Engineer: The target is a MORN repeat variant, and the site is mostly strands, mixing hydrophobic side chains with charged ones and glycines. A nanobody has to cover the oily parts without leaving buried polar groups unpaired.

Target sequence: MIRVNENDPDLEYAGIDAGGGNMYNYKGEPFTGAIVDLYPNGDLRGLAEFRNGYTDGMQADYYANGQVKEQYYTKYNRMYDSYKFWAESGKLLIHVEHDKNGEVISRFIDKEKSI

Starting nanobody: AVQLQASGGGFVQPGGSLRLSCAASGFSISFDRMGWFRQAPGKEREFVSYITAFIGSTYYADSVKGRFTISRDNSKNTVYLQMNSLRAEDTATYYCAKNKGIRISTSESDYAYWGQGTQVTVSS

In silico complex, binder last:
Amino acid sequence: MIRVNENDPDLEYAGIDAGGGNMYNYKGEPFTGAIVDLYPNGDLRGLAEFRNGYTDGMQADYYANGQVKEQYYTKYNRMYDSYKFWAESGKLLIHVEHDKNGEVISRFIDKEKSI
Amino acid sequence: AVQLQASGGGFVQPGGSLRLSCAASGFSISFDRMGWFRQAPGKEREFVSYITAFIGSTYYADSVKGRFTISRDNSKNTVYLQMNSLRAEDTATYYCAKNKGIRISTSESDYAYWGQGTQVTVSS
Repeated sequence: MIRVNENDPDLEYAGIDAGGGNMYNYKGEPFTGAIVDLYPNGDLRGLAEFRNGYTDGMQADYYANGQVKEQYYTKYNRMYDSYKFWAESGKLLIHVEHDKNGEVISRFIDKEKSI
Repeated sequence: AVQLQASGGGFVQPGGSLRLSCAASGFSISFDRMGWFRQAPGKEREFVSYITAFIGSTYYADSVKGRFTISRDNSKNTVYLQMNSLRAEDTATYYCAKNKGIRISTSESDYAYWGQGTQVTVSS
């Protein structure tokens, strides 16, 4: 899977689909691959996987210390499988599981005040 | 067509409260990143607040933290901004927008599909 920096001049925002998901083209074609955003030191700051212009696969954000902040999976710009959100300390604050149709099958929410 | 409709502005005295609404059509806000911005006459548009996907985190500009609360109601496809303890410097046109980047941002350039603004005027 190719990785393209979010500021790559060949990467073009192509609007949203009917469900509100962002779409991208790369070199004039619907994008398949990963778009990445980096901290100044080169560490991963954000990652979004795409298939045929839609988010499809892993979507993730990271704290500057390398800890994952938010991670979820999409198919055709729709959330499926899991959604997770962590504090900078690495404590899991939110965890949602979805079935193959995108319906929520379990949910955990920590009421930590410092997010 | 994708549309955002901001409403709920008005005239209010200092210390008062207003609740702004941003109704979305043409897309679902359930897994989306939404923001509020404002623009006072003669000034650049500035970040106010954002809310992340699902139950998600909220974030506020320092100037409004502790006074404003962003929230969303997925059943109404609507984002809200509850504004309490209003001050004269909160006078502005308020806009809502959908994030278009791969991560949440306070920069207006990372947002698209701007709603029409709603005017908030705080004056004695």

Analyst: Every structure and outcome here is a model's prediction, plausible but not confirmed by measurement. Numbering is sequential along each chain, with no antibody scheme. Each trial is compared with the template, the best design so far.

Engineer: The first swap is p.Phe31Asn in CDR1. What does the phenylalanine touch, and what happens?

Analyst: The start has no reliable pose, so its contacts are unknown. The swap is expected to help and enters the template. Asn31 makes no consistent target contact at this stage, so contacts don't explain the gain.

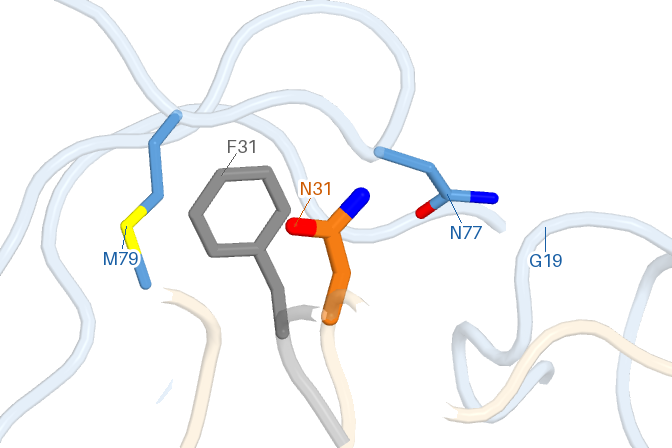
p.Phe31Asn, with the old side chain gray, the new one orange, and target Gly19, Asn77 and Met79 blue. Dashes in these pictures mark polar contacts in a single prediction; some don't hold up in repeat predictions, and the text doesn't count them.

Engineer: In CDR3, Tyr113 rests against target Ile16. What about p.Tyr113Trp?

Analyst: The predicted effect is neutral, and the template stays. Tryptophan keeps that contact and hydrogen-bonds to target Tyr13. Binder Phe54 gains target Val104 while binder Ile102 loses target Phe50, so the changes may cancel.

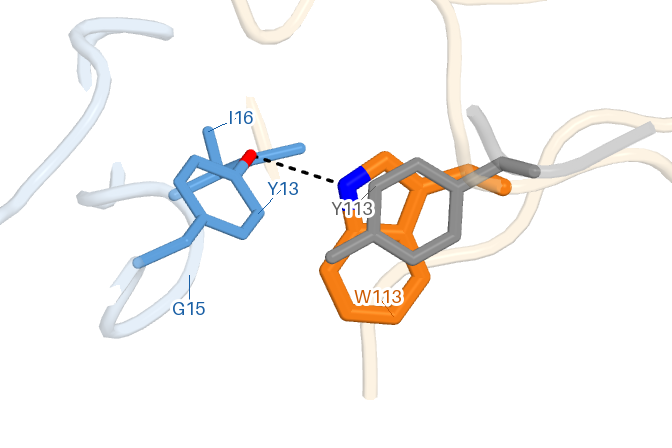
p.Tyr113Trp beside target Tyr13, Gly15 and Ile16.

Engineer: Ile102 in CDR3 sits among target Ile35, Val36, Asp37, Ala48 and Phe50. How does p.Ile102Phe fare?

Analyst: It is a predicted loss and is dropped. The binder no longer docks convincingly, perhaps because a rigid ring fits this largely hydrophobic patch poorly.

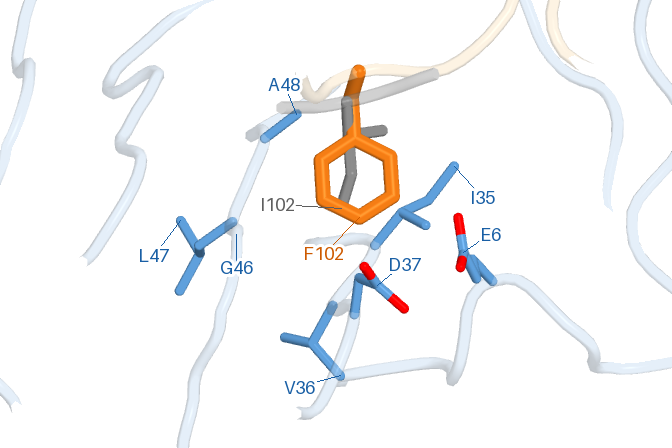
p.Ile102Phe with target Ile35, Val36, Asp37 and Ala48.

Engineer: Next, p.Lys98Thr and p.Ile104Met come together in CDR3. Lys98 touches target Ile16 and hydrogen-bonds to target Asn22, while Ile104 grazes target Asp61.

Analyst: The pair is computed to be strongly unfavorable, with no dependable pose, and neither is kept. Threonine may be too short to replace lysine's contacts, but the two effects can't be separated.

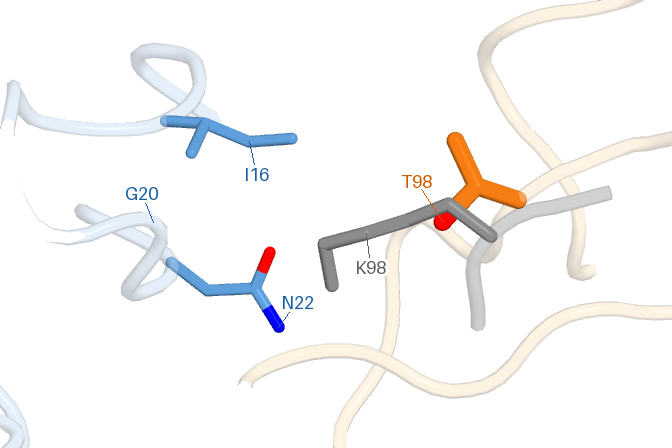
p.Lys98Thr with target Ile16, Gly20 and Asn22.

Engineer: Ser28 in CDR1 lies against target Gly19 and shares a backbone hydrogen bond with target Ala18. What does p.Ser28Arg do?

Analyst: It is expected to hurt, so serine stays. The binder's placement becomes uncertain. Backbones this close may leave little room for arginine.

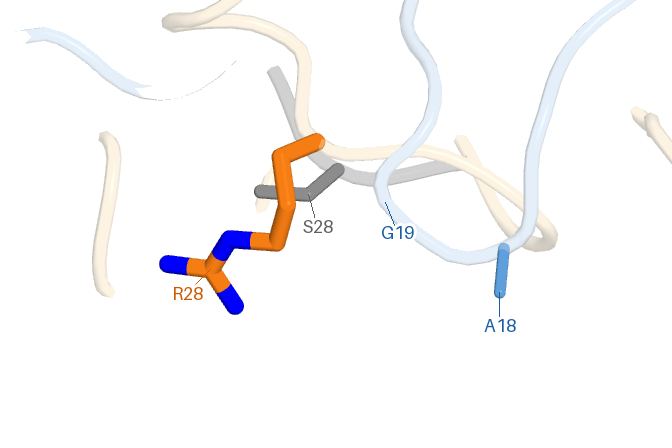
p.Ser28Arg beside target Ala18 and Gly19.

Engineer: And p.Ala53Val in CDR2, where alanine touches target Tyr72?

Analyst: No real change is predicted, so the template stands. Valine also reaches target Met79 and Tyr83, while binder Ile102 loses target Phe50. Extra hydrophobic contact here apparently brings no net benefit.

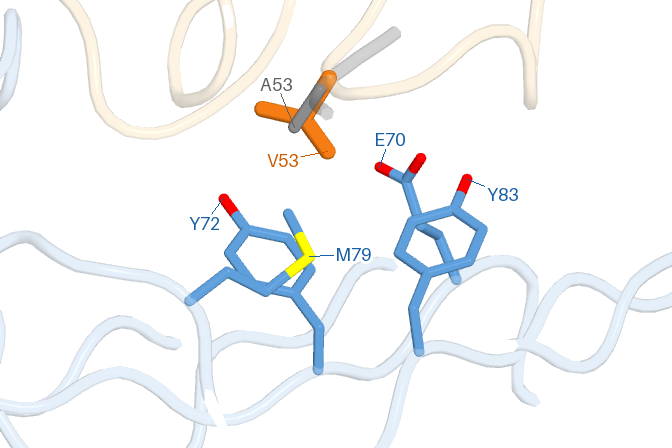
p.Ala53Val with target Tyr72, Met79 and Tyr83.

Engineer: Also in CDR2, Tyr50 only brushes target Lys69. What follows when p.Tyr50Phe removes its hydroxyl?

Analyst: The predicted effect is negative, and tyrosine is retained. No trustworthy pose emerges, which that faint contact doesn't explain.

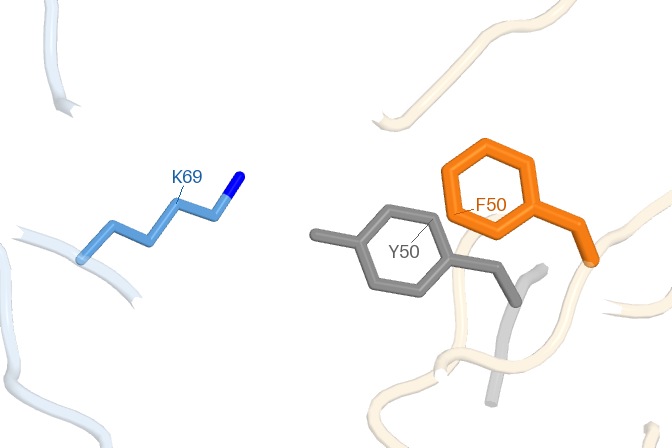
p.Tyr50Phe near target Lys69.

Engineer: Now p.Arg33Tyr is paired with p.Tyr113Trp. Arg33 in CDR1 forms a salt bridge with target Glu70, and Tyr113 touches target Ile16.

Analyst: That is a large predicted loss, leaving the pose unresolved and the template unchanged. Since the tryptophan swap alone is neutral, the likelier cause is replacing Arg33, whose positive charge tyrosine cannot supply.

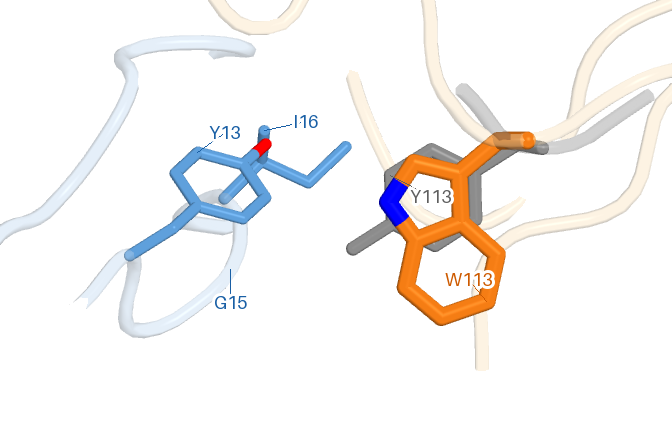
p.Tyr113Trp, with the variant laid onto the template's pose, near target Tyr13 and Ile16.

Engineer: Back at binder Ile102, on the patch around target Ile35 and Phe50, how does p.Ile102Leu compare?

Analyst: It is expected to hurt badly and is discarded. No reliable docking remains. Leucine has isoleucine's size but branches farther from the backbone, so this and the phenylalanine result suggest that shape matters beyond hydrophobicity.

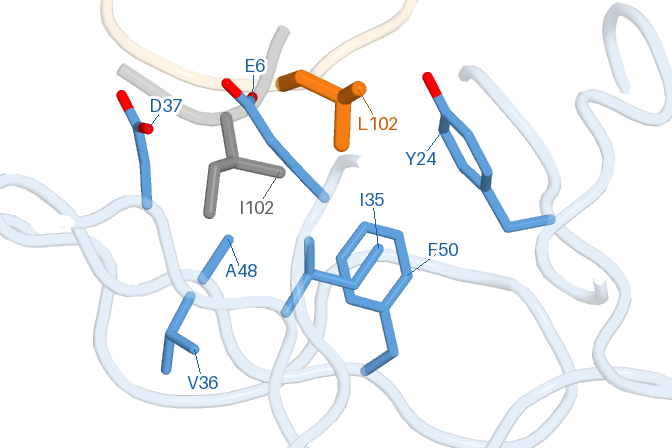
p.Ile102Leu with target Tyr24, Ile35, Val36, Ala48 and Phe50.

Engineer: Lys100 in CDR3 leans on target Tyr13, and its backbone hydrogen-bonds to target Asn22 and Tyr24. What about p.Lys100Leu?

Analyst: The predicted effect is strongly negative, so lysine stays. The variant has no settled pose. A branched leucine may fail to lie along the aromatic ring as lysine can, disturbing those backbone bonds.

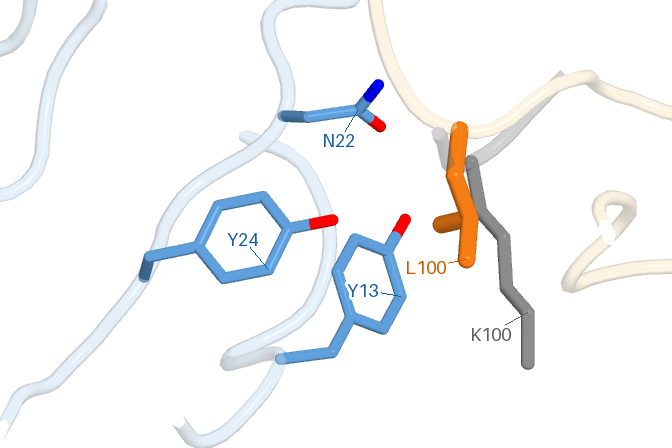
p.Lys100Leu, laid onto the template's pose, with target Tyr13, Asn22 and Tyr24.

Engineer: What does p.Ile104Pro do in CDR3, where isoleucine just reaches target Asp61?

Analyst: It is computed to be favorable and joins the template. Proline's contact is equally faint. Binder Ile55 gains target Tyr83, while binder Lys100 loses its bond to target Asn22 and binder Ile102 loses target Asp37. Proline may help by restricting the loop's backbone, though the contacts don't establish that.

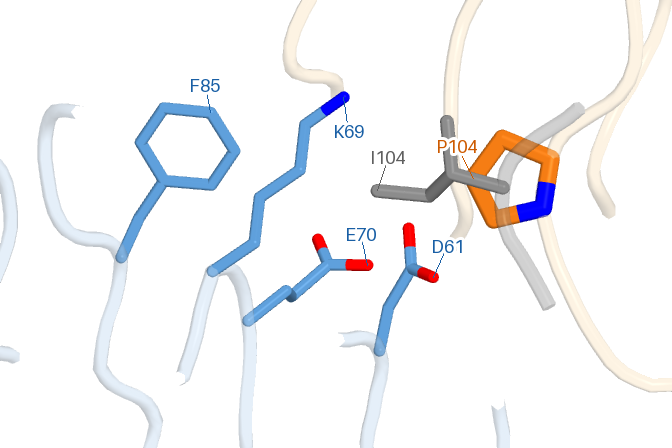
p.Ile104Pro with target Asp61, Lys69, Glu70 and Phe85.

Engineer: Thr58 in CDR2 skims target Lys113 and Ile115. How does p.Thr58Val do?

Analyst: It is computed to be neutral and isn't carried forward. Valine has no lasting target contact, suggesting that this position contributes little.

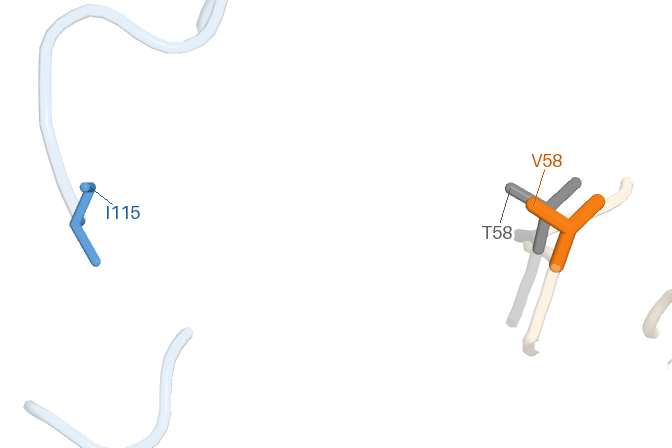
p.Thr58Val near target Ile115.

Engineer: Binder Tyr113 now touches target Tyr13 and Ile16. What about p.Tyr113Phe?

Analyst: The prediction is essentially unchanged, and the template stays. Phenylalanine keeps both contacts, although binder Ile102 loses target Phe50. The hydroxyl seems dispensable.

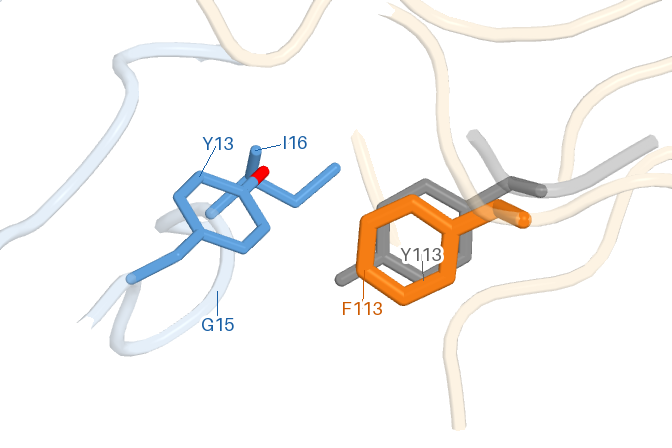
p.Tyr113Phe beside target Tyr13, Gly15 and Ile16.

Engineer: The backbone of Gly101 in CDR3 hydrogen-bonds to target Asn22. What happens with p.Gly101Asn?

Analyst: It brings a large predicted loss, so glycine remains. The binder can't be placed with confidence. The loop may need a backbone angle that favors glycine, or lack space for a side chain.

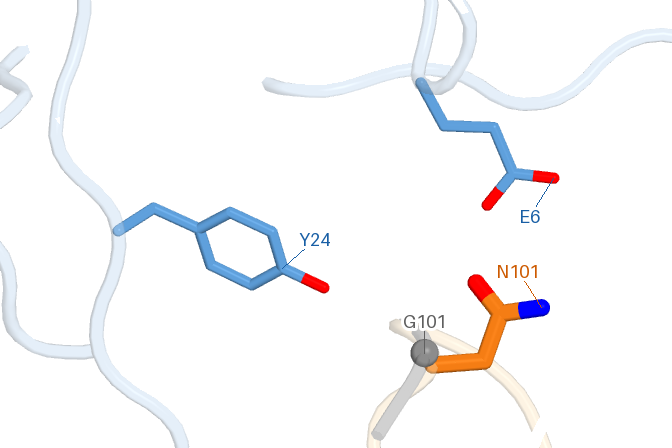
p.Gly101Asn with target Glu6 and Tyr24.

Engineer: Then p.Asp32Ala comes with p.Tyr113Leu. Asp32 in CDR1 hardly meets target Gly20, and Tyr113 rests on target Tyr13 and Ile16.

Analyst: Together they give a large predicted gain, and both enter the template. Ala32 settles against target Gly20. Leu113 keeps only target Ile16, which binder Val2 stops touching. Binder Ser28 gains a backbone hydrogen bond with target Gly20, and binder Ser30 and Asn31 bond to the backbone of target Gly19. Removing a carboxylate, which is costly to bury, may let CDR1 approach these glycines, but neither swap is tested alone.

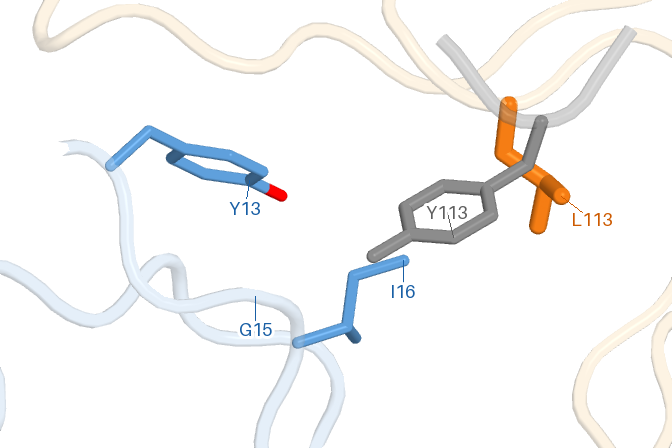
p.Tyr113Leu beside target Tyr13, Gly15 and Ile16.

Engineer: With binder Ala32 against target Gly20, what does p.Ala32Tyr do?

Analyst: It is computed to be highly unfavorable, so alanine stays. Tyrosine touches target Gly20 and Gly21 and hydrogen-bonds to the backbones of target Gly19 and Gly21. However, the pose shifts. Despite some new contacts elsewhere, binder Phe27 leaves target Ile16, and binder Ser28 loses target Ala18 and Gly19. The ring probably pushes CDR1 out of register.

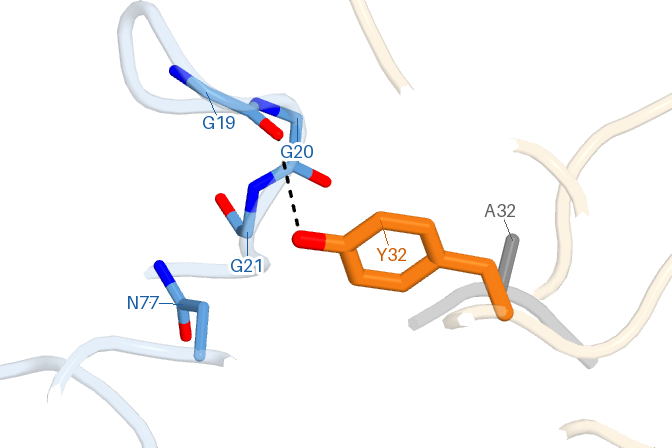
p.Ala32Tyr with target Gly19, Gly20, Gly21 and Asn77.

Engineer: Which design ranks best overall?

Analyst: The one carrying p.Phe31Asn, p.Asp32Ala, p.Ile104Pro and p.Tyr113Leu. It is a large predicted gain over the start, with a confidently modelled interface.

Its sequence: AVQLQASGGGFVQPGGSLRLSCAASGFSISNARMGWFRQAPGKEREFVSYITAFIGSTYYADSVKGRFTISRDNSKNTVYLQMNSLRAEDTATYYCAKNKGIRPSTSESDYALWGQGTQVTVSS

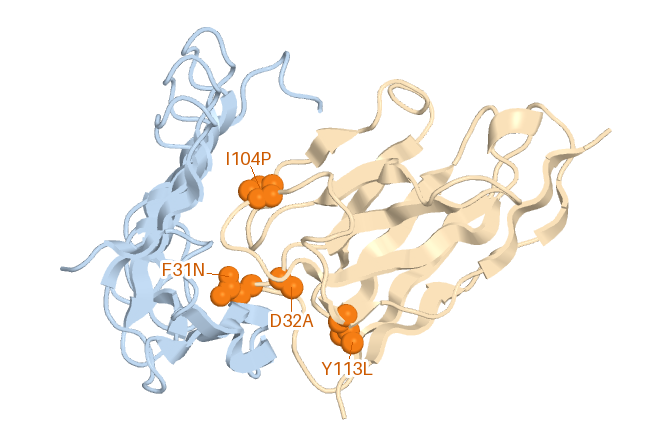
The whole final complex, with the target pale blue, the binder pale orange, and side chains that differ from the start as orange spheres.

Engineer: So what does this target want from a binder?

Analyst: The predictions favor a CDR1 that hydrogen-bonds to the target backbone from Ala18 to Gly20, with small residues at binder positions 28 and 32. Binder Asn31 adds hydrogen bonds to target Thr55 and Asn77.

In CDR3, they favor isoleucine at 102 on the patch around target Ile35, Ala48 and Phe50, with Lys100 along target Tyr13, glycine at 101 and proline at 104. Binder Lys98 bonds to target Asn22, and binder Arg103 pairs with target Asp61, though neither is tested alone. Binder position 113 accepts several hydrophobic side chains against target Ile16.

In CDR2, Phe54 and Ile55 cover the surface around target Met79, while Thr52 and Ser57 hydrogen-bond to target Glu70. No trial varies those positions.

The predictions also favor keeping binder Tyr50 and probably Arg33, although neither is among the final contacts. They argue against bulk beside the target's glycines, and against treating hydrophobic side chains as interchangeable at binder position 102.